A histidine in a loop, with a pair of tryptophans in the same site, marks the surface where this 92-residue minibinder is modelled to sit. The target is a nuclease associated modular domain-containing protein from environmental samples, possibly just one domain of it.

Target sequence: MSDKKVWRPFEEARVFTRSLKLRSKTEWFQYAKTDERPDDIPAAPEHVYKNKGWKGWIDWLGDEDRKHTEESKRKISEAGKKSWRPFEEAREFARSLQLKNTREWEEYRNSGKKPDDIPSHPNVIYKNDWISWSDWLAL

Starting binder: MNLKKLEELFEKEIKDLFEEVNREVIQYLLKQVEGMLNMSLKEIKEFLPNNFPMAESVYYKLTGKEFEEVTDEELIEVRDAFIKIFRKLANQ

The predicted pose of the binder on its target:
């Protein structure tokens, strides 16, 4: 039977929309006309989320509507890539790789397979929790 | 060992490290790296793999040898090149 329109929760829809890096309300509506918009993302979010967290178009699009430069957008993207997992969780991930030594770690970090939230240089990033490479890799 | 290639590889690895940290951390690391000038070769042989394992990886890439087999002459070349390139990149 017919459409139960189940919209993504506001906070999740906002994360998705901000990933599109749209510069303005006008760019949003151009995007919203395309088939690329997921079925659970509303074309008119200001009405759908009116009482569910909507705080305006600046908040929805993710920047101040000051027409951020390409440099500003790159900086925002780079900041997201520097959000590291907590030490214990990153260590558990590293141990799951079953690497035999630090040279294998160096090869791994250059392989392109490392998640963005695991640092290439964990001894520097986790300085305050760091014990040893043997601890990191469960040697 | 090929000193030009050693410096090129160190530059690549140190730039990769600098992309993950801010300037304050870079200056802290520079002081640790410069501290090698006050270490014996025996101390450096322990210090580098523990703190900057990319130096070990670069040595292997150039010589095919594990770092435990580094000669004193090679270790002096590694130390001096690493300090040189680290300083260059940290001060730009």
């Amino acid at each position: 039977m017919s459409d139960k329109k189940v919209w993504r929760p506001f906070e999740e829809a906002r994360v998705f929309t901000r990933s599109l890096k749209l510069r303005s309300k006008t760019e949003w509506f151009q995007y919203a006309k395309t088939d690329e918009r997921p079925d659970d993302i509303p074309a008119a979010p200001e009405h759908v989320y009116k009482n569910k967290g909507w705080k305006g178009w600046i908040d929805w699009l993710g920047d101040e509507d000051r027409k951020h430069t390409e440099e500003s957008k790159r900086k925002i993207s780079e900041a997201g890539k520097k959000s590291w997992r907590p030490f214990e969780e990153a260590r558990e991930f590293a141990r799951s790789l079953q690497l035999k030594n630090t040279r294998e770690w160096e090869e791994y970090r250059n392989s392109g397979k490392k998640p963005d939230d695991i640092p290439s240089h964990p001894n520097v990033i986790y300085k305050n929790d760091w014990i040893s490479w043997s601890d990191w890799l469960a040697l | 060992m090929n000193l030009k290639k050693l410096e090129e590889l160190f530059e690549k690895e140190i730039k990769d490290l600098f992309e993950e940290v801010n300037r304050e951390v870079i200056q802290y690391l520079l002081k640790q790296v410069e501290g090698m000038l006050n270490m014996s070769l025996k101390e450096i042989k322990e210090f580098l793999p523990n703190n900057f394992p990319m130096a070990e990886s670069v040595y292997y890439k150039l010589t095919g040898k594990e770092f435990e087999e580094v000669t004193d002459e090679e270790l002096i070349e590694v130390r001096d090149a690493f300090i040189k390139i680290f300083r260059k990149l940290a001060n730009q």

All structures and outcomes here are computed, not measured. Each mutant is made from the running best and compared with it. Residues named below with numbers under 70 are the binder's, and the rest are the target's.

What comes of L37P + E56M? The binder's Leu37 has no lasting target contact, while Glu56 hydrogen-bonds to the target's Thr102.

Prediction: A gain, making this the running best. Met56 rests against Thr102, Pro53 now reaches it too, and Pro37 stays clear of the target. Tyr28 adds a hydrogen bond to Lys127 and Glu66 lies closer along Arg103, though Leu17 leaves Val124. Nonpolar cover may suit threonine's methyl group, but neither substitution is tested alone.

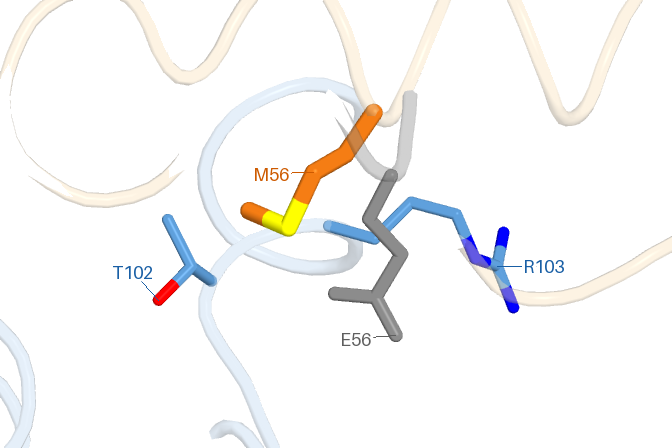
E56M beside Thr102 and Arg103, with the old side chain gray, the new one orange and target residues blue. These views use one predicted model apiece and draw its polar contacts as dashes; a bond that most other predictions lack is treated as absent in the text.

How does E13D + E20A fare? Glu13 forms a salt bridge with the target's Arg109, near the like-charged Glu106. Glu20 nestles among Trp84, Pro119, Ser120 and His121, hydrogen-bonding to the Ser120 side chain and the loop backbone.

Prediction: The loss is large. Asp13 keeps the bridge, but Ala20 only grazes His121, the binder shifts, and Leu29 leaves Val124. The missing hydrogen bonds are the likelier cause.

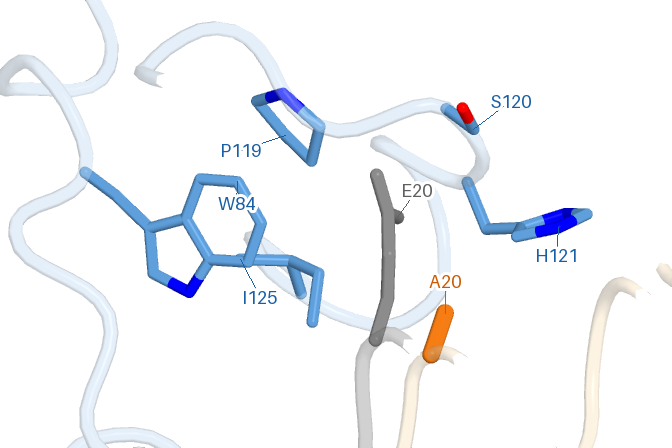
E20A with Trp84, Pro119, Ser120 and His121.

What about Y28R + E66Q? Tyr28 lies along the target's Lys127 and hydrogen-bonds to it, and Glu66 pairs with Arg103.

Prediction: Essentially no change, so the running best stays. Arg28 still touches Lys127, and Gln66 hydrogen-bonds to Arg103. Neither Tyr28's hydrogen bond nor Glu66's charge seems essential.

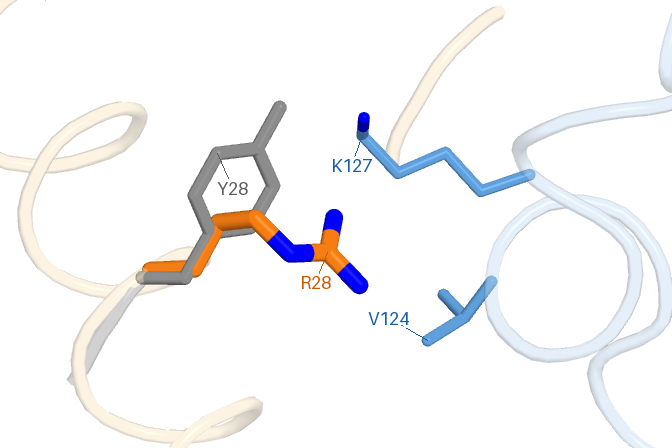
Y28R near Val124 and Lys127, with the old binder overlaid on the new pose.

What does P53D + Y60F do? Pro53, in the binder's fourth helix, sits against the target's Thr102, Glu106 and Trp133. Tyr60 leans on Arg103.

Prediction: A large loss, with no reliable placement of the binder. Aspartate would bring negative charge near Glu106 and remove a ring that suits tryptophan, though the lost Tyr60 hydroxyl may also matter.

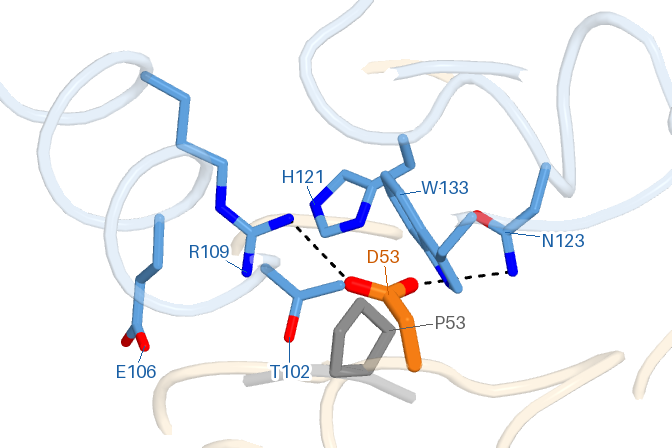
P53D with Thr102, Glu106 and Trp133.

And Q32H + P53D? Gln32 makes no regular target contact, and Pro53 again starts against Thr102, Glu106 and Trp133.

Prediction: This too brings a large loss. Asp53 keeps only Trp133, and His32 finds no partner. The binder shifts, Ser57 and Lys61 make polar contacts with Glu106, and Leu17 regains Val124, but Asn50 loses its backbone hydrogen bond to Trp133 and Glu20 loosens from His121. As the substitution common to both mutants, P53D is the main suspect.

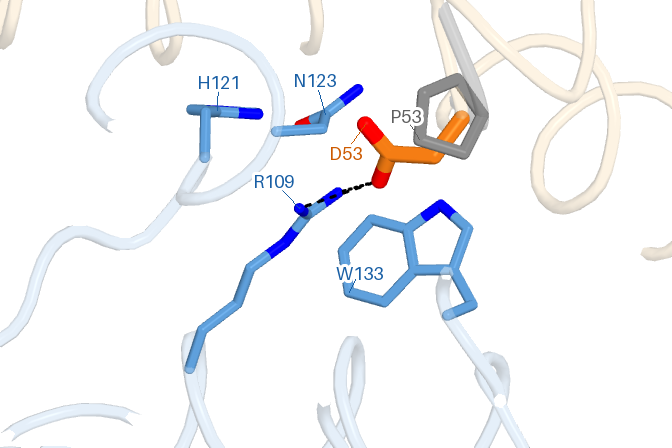
P53D near His121, Asn123 and Trp133, with the old binder overlaid on the new pose.

Where does Y28E + P49A lead? Tyr28 contacts and hydrogen-bonds to the target's Lys127, while Pro49 just brushes Trp133.

Prediction: To a gain, and both substitutions are carried forward. Glu28 forms a salt bridge with Lys127, and Ala49 remains marginal. Leu17 recovers Val124 as Met56 slips off Thr102. Pairing opposite charges plausibly helps where arginine could not, although P49A may contribute.

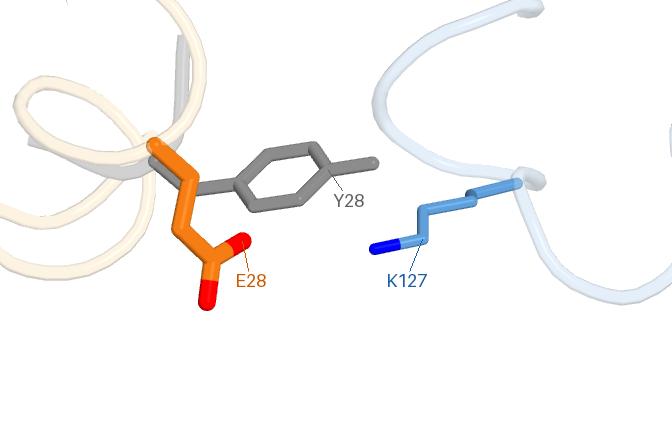
Y28E beside Lys127, with the old binder overlaid on the new pose.

What follows from E19A + L29F? Glu19 has no stable target partner, and Leu29 rests on the target's Val124.

Prediction: A large loss results. Ala19 makes no contact, and Phe29 still touches Val124, but Leu17 no longer does. The bulkier ring may crowd a spot that the leucines shared.

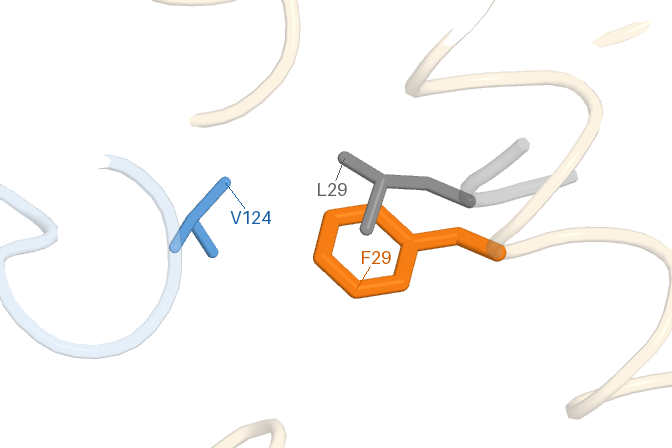
L29F next to Val124.

How about E20G + Y60F? Glu20 is hydrogen-bonded into the target's loop at Ser120 and His121, and Tyr60 lies against Arg103.

Prediction: The mutant takes a large loss. Phe60 keeps its contact, whereas Gly20 holds nothing, the binder moves, and Leu17 leaves Val124. As with alanine, losing the glutamate's anchorage probably explains much of it, and glycine may also loosen the helix.

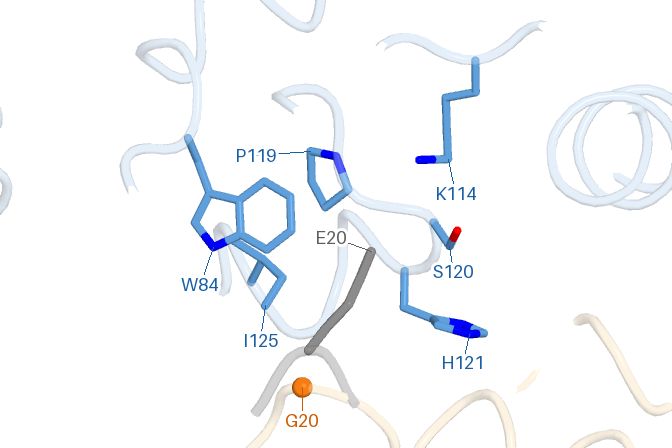
E20G with Trp84, Pro119, Ser120 and His121.

What happens with L17S + E19I? Leu17 touches the target's His121 and Val124, and its backbone hydrogen-bonds to His121. Glu19 is unpaired.

Prediction: A large loss, leaving the binder's position uncertain. Small, polar serine probably cannot replace leucine's nonpolar cover, though Ile19 cannot be cleared.

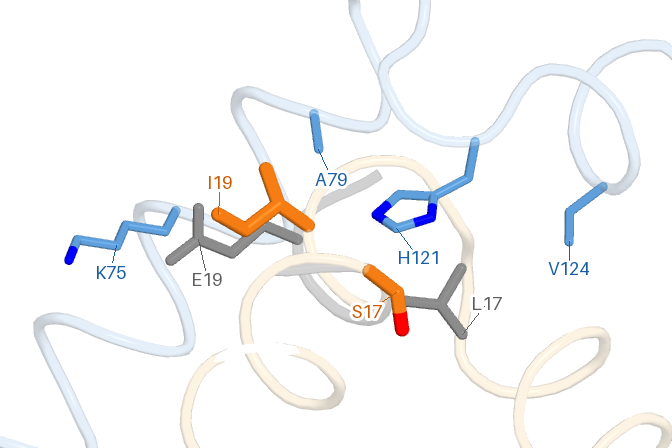
L17S + E19I overlaid on the earlier pose, with Lys75, Ala79, His121 and Val124.

What is the effect of L17M + A55V? Leu17 spans His121 and Val124, while Ala55 has no persistent target contact.

Prediction: A loss, though a milder one. Met17 retains contact with His121 but lacks the backbone hydrogen bond and misses Val124. Val55 stays off the target. Leucine's branched shape seems to matter along with its nonpolar character.

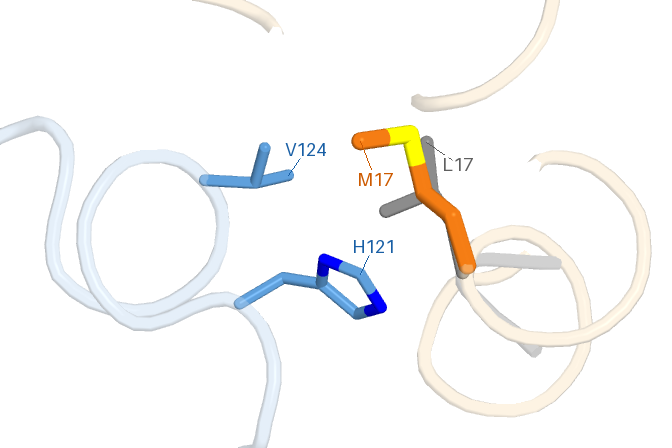
L17M with His121 and Val124.

How does E19R + N51H compare? Glu19 has no partner, and Asn51 makes a backbone hydrogen bond with the target's Asn123.

Prediction: It comes out about level and is not kept. Arg19 is also unpaired, and His51 preserves the bond, as might be expected when the backbone is involved.

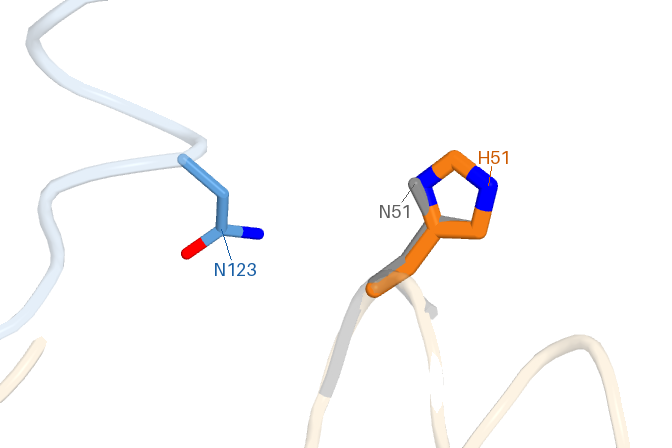
N51H beside Asn123.

What does E13I + S57R bring? Glu13 bridges to the target's Arg109, and Ser57 sits against Glu106.

Prediction: It brings a large loss. Arg57 touches Glu106 and forms a salt bridge with Glu107, but Ile13 loses its target contact. Pro53 leaves Glu106, and Leu17's backbone bond to His121 goes. The missing Arg109 bridge, arginine's bulk, or both may outweigh the new charge pair.

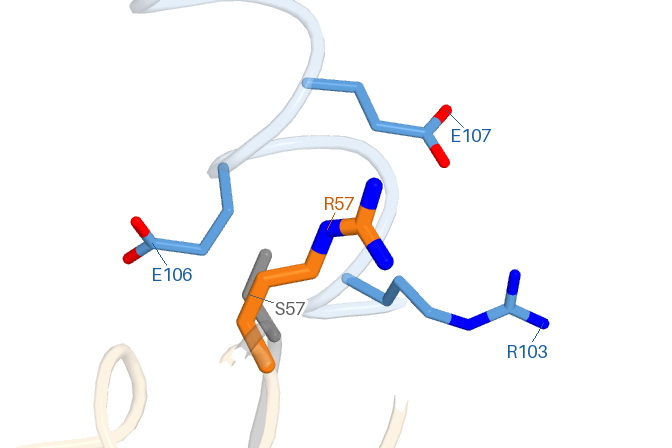
S57R with Arg103, Glu106 and Glu107.

What of E19Q + A49G? Glu19 is free of the target, and Ala49 only skims Trp133.

Prediction: No real difference, and the running best stands. Gln19 and Gly49 behave like the residues they replace, while Met56 returns to Thr102. Both positions appear peripheral.

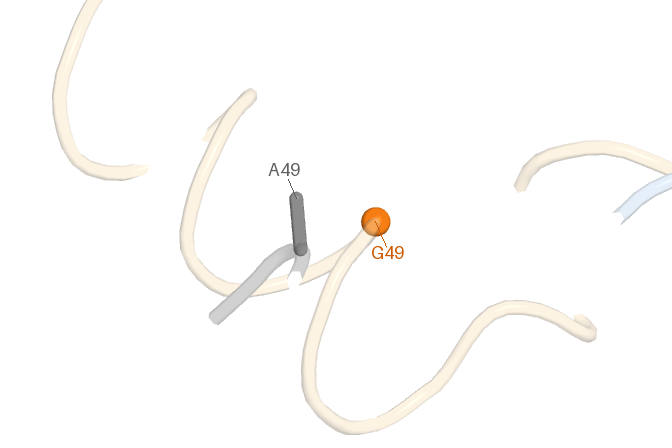
A49G, with no target residue near enough to draw.

How does L17N + V21I turn out? Leu17 covers His121 and Val124, and Val21, in a binder loop, lightly touches the target's Val124 and Ile125.

Prediction: The result is a large loss, and the model cannot place the binder with confidence. Asparagine is close to leucine in size but polar, which probably suits Val124 poorly. The larger Ile21 could add to the problem.

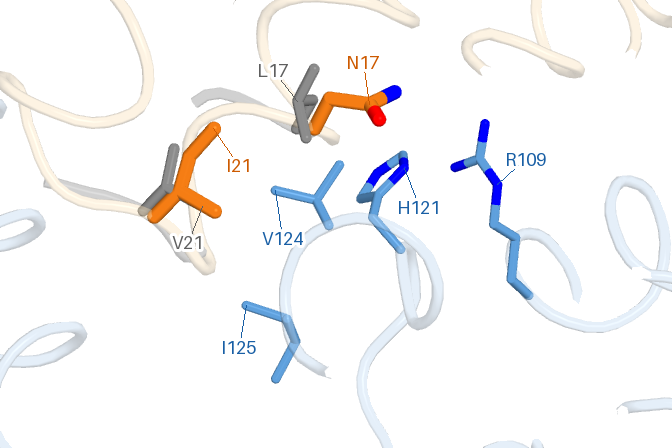
L17N + V21I overlaid on the earlier pose, with His121, Val124 and Ile125.

And L17N + P53R? Leu17 meets His121 and Val124, while Pro53 meets Thr102, Glu106 and Trp133.

Prediction: Again a large loss, with no dependable binding arrangement. Compact nonpolar contacts are replaced on both sides of the site, so the blame cannot be divided. Any attraction between Arg53 and Glu106 is evidently not enough.

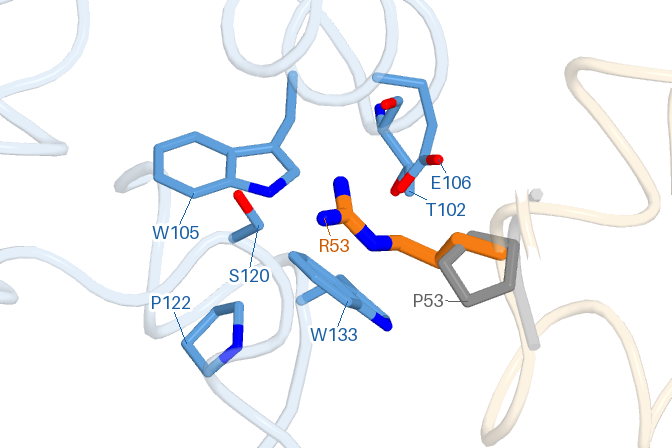
P53R overlaid on the earlier pose, with Thr102, Glu106 and Trp133.

What becomes of E20L + P53N? Glu20 hydrogen-bonds to Ser120 and His121, and Pro53 lies against Thr102, Glu106 and Trp133.

Prediction: A large loss leaves the binder without a trustworthy position. Leucine offers bulk but no side-chain hydrogen bonds, and asparagine lacks proline's rigid ring. Either could be responsible.

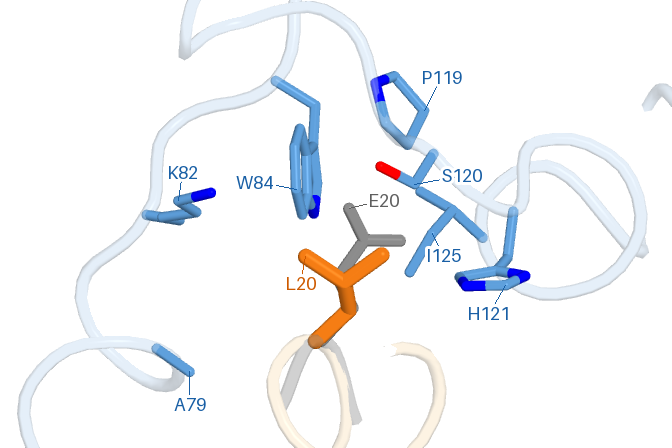
E20L overlaid on the earlier pose, with Trp84, Pro119, Ser120 and His121.

The best design overall carries Y28E + L37P + P49A + E56M. It shows a large predicted gain over the start, and its interface is modelled with confidence.

Final binder: MNLKKLEELFEKEIKDLFEEVNREVIQELLKQVEGMPNMSLKEIKEFLANNFPMAMSVYYKLTGKEFEEVTDEELIEVRDAFIKIFRKLANQ

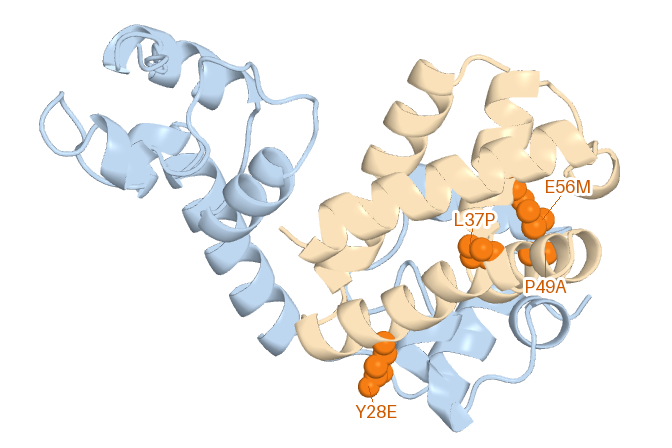
The final complex, with the target pale blue, the binder pale orange and the side chains changed from the start as orange spheres.

The predictions favor a binder that holds the target's His121 loop with Glu20, whose carboxylate can hydrogen-bond there, and with Leu17, which shares Val124 with Leu29. Across the site they favor compact Pro53 against Thr102, Glu106 and Trp133, supported by backbone hydrogen bonds from Asn50 to Trp133 and from Asn51 to Asn123. Acidic side chains suit the surrounding positive charges: Glu13 and Asp16 at Arg109, Glu28 at Lys127 and, less strictly, Glu66 at Arg103, where Tyr60 also rests. Positions 49 and 51 tolerate the changes tried, and position 19 accepts arginine or glutamine.

Since substitutions come in pairs, individual blame remains an inference. Even so, the predictions argue against replacing Leu17, especially with a polar residue, removing the carboxylate at position 20, or putting a polar or charged residue at 53. More tentatively, they disfavor a nonpolar residue at 13 and extra bulk at 29 or 57.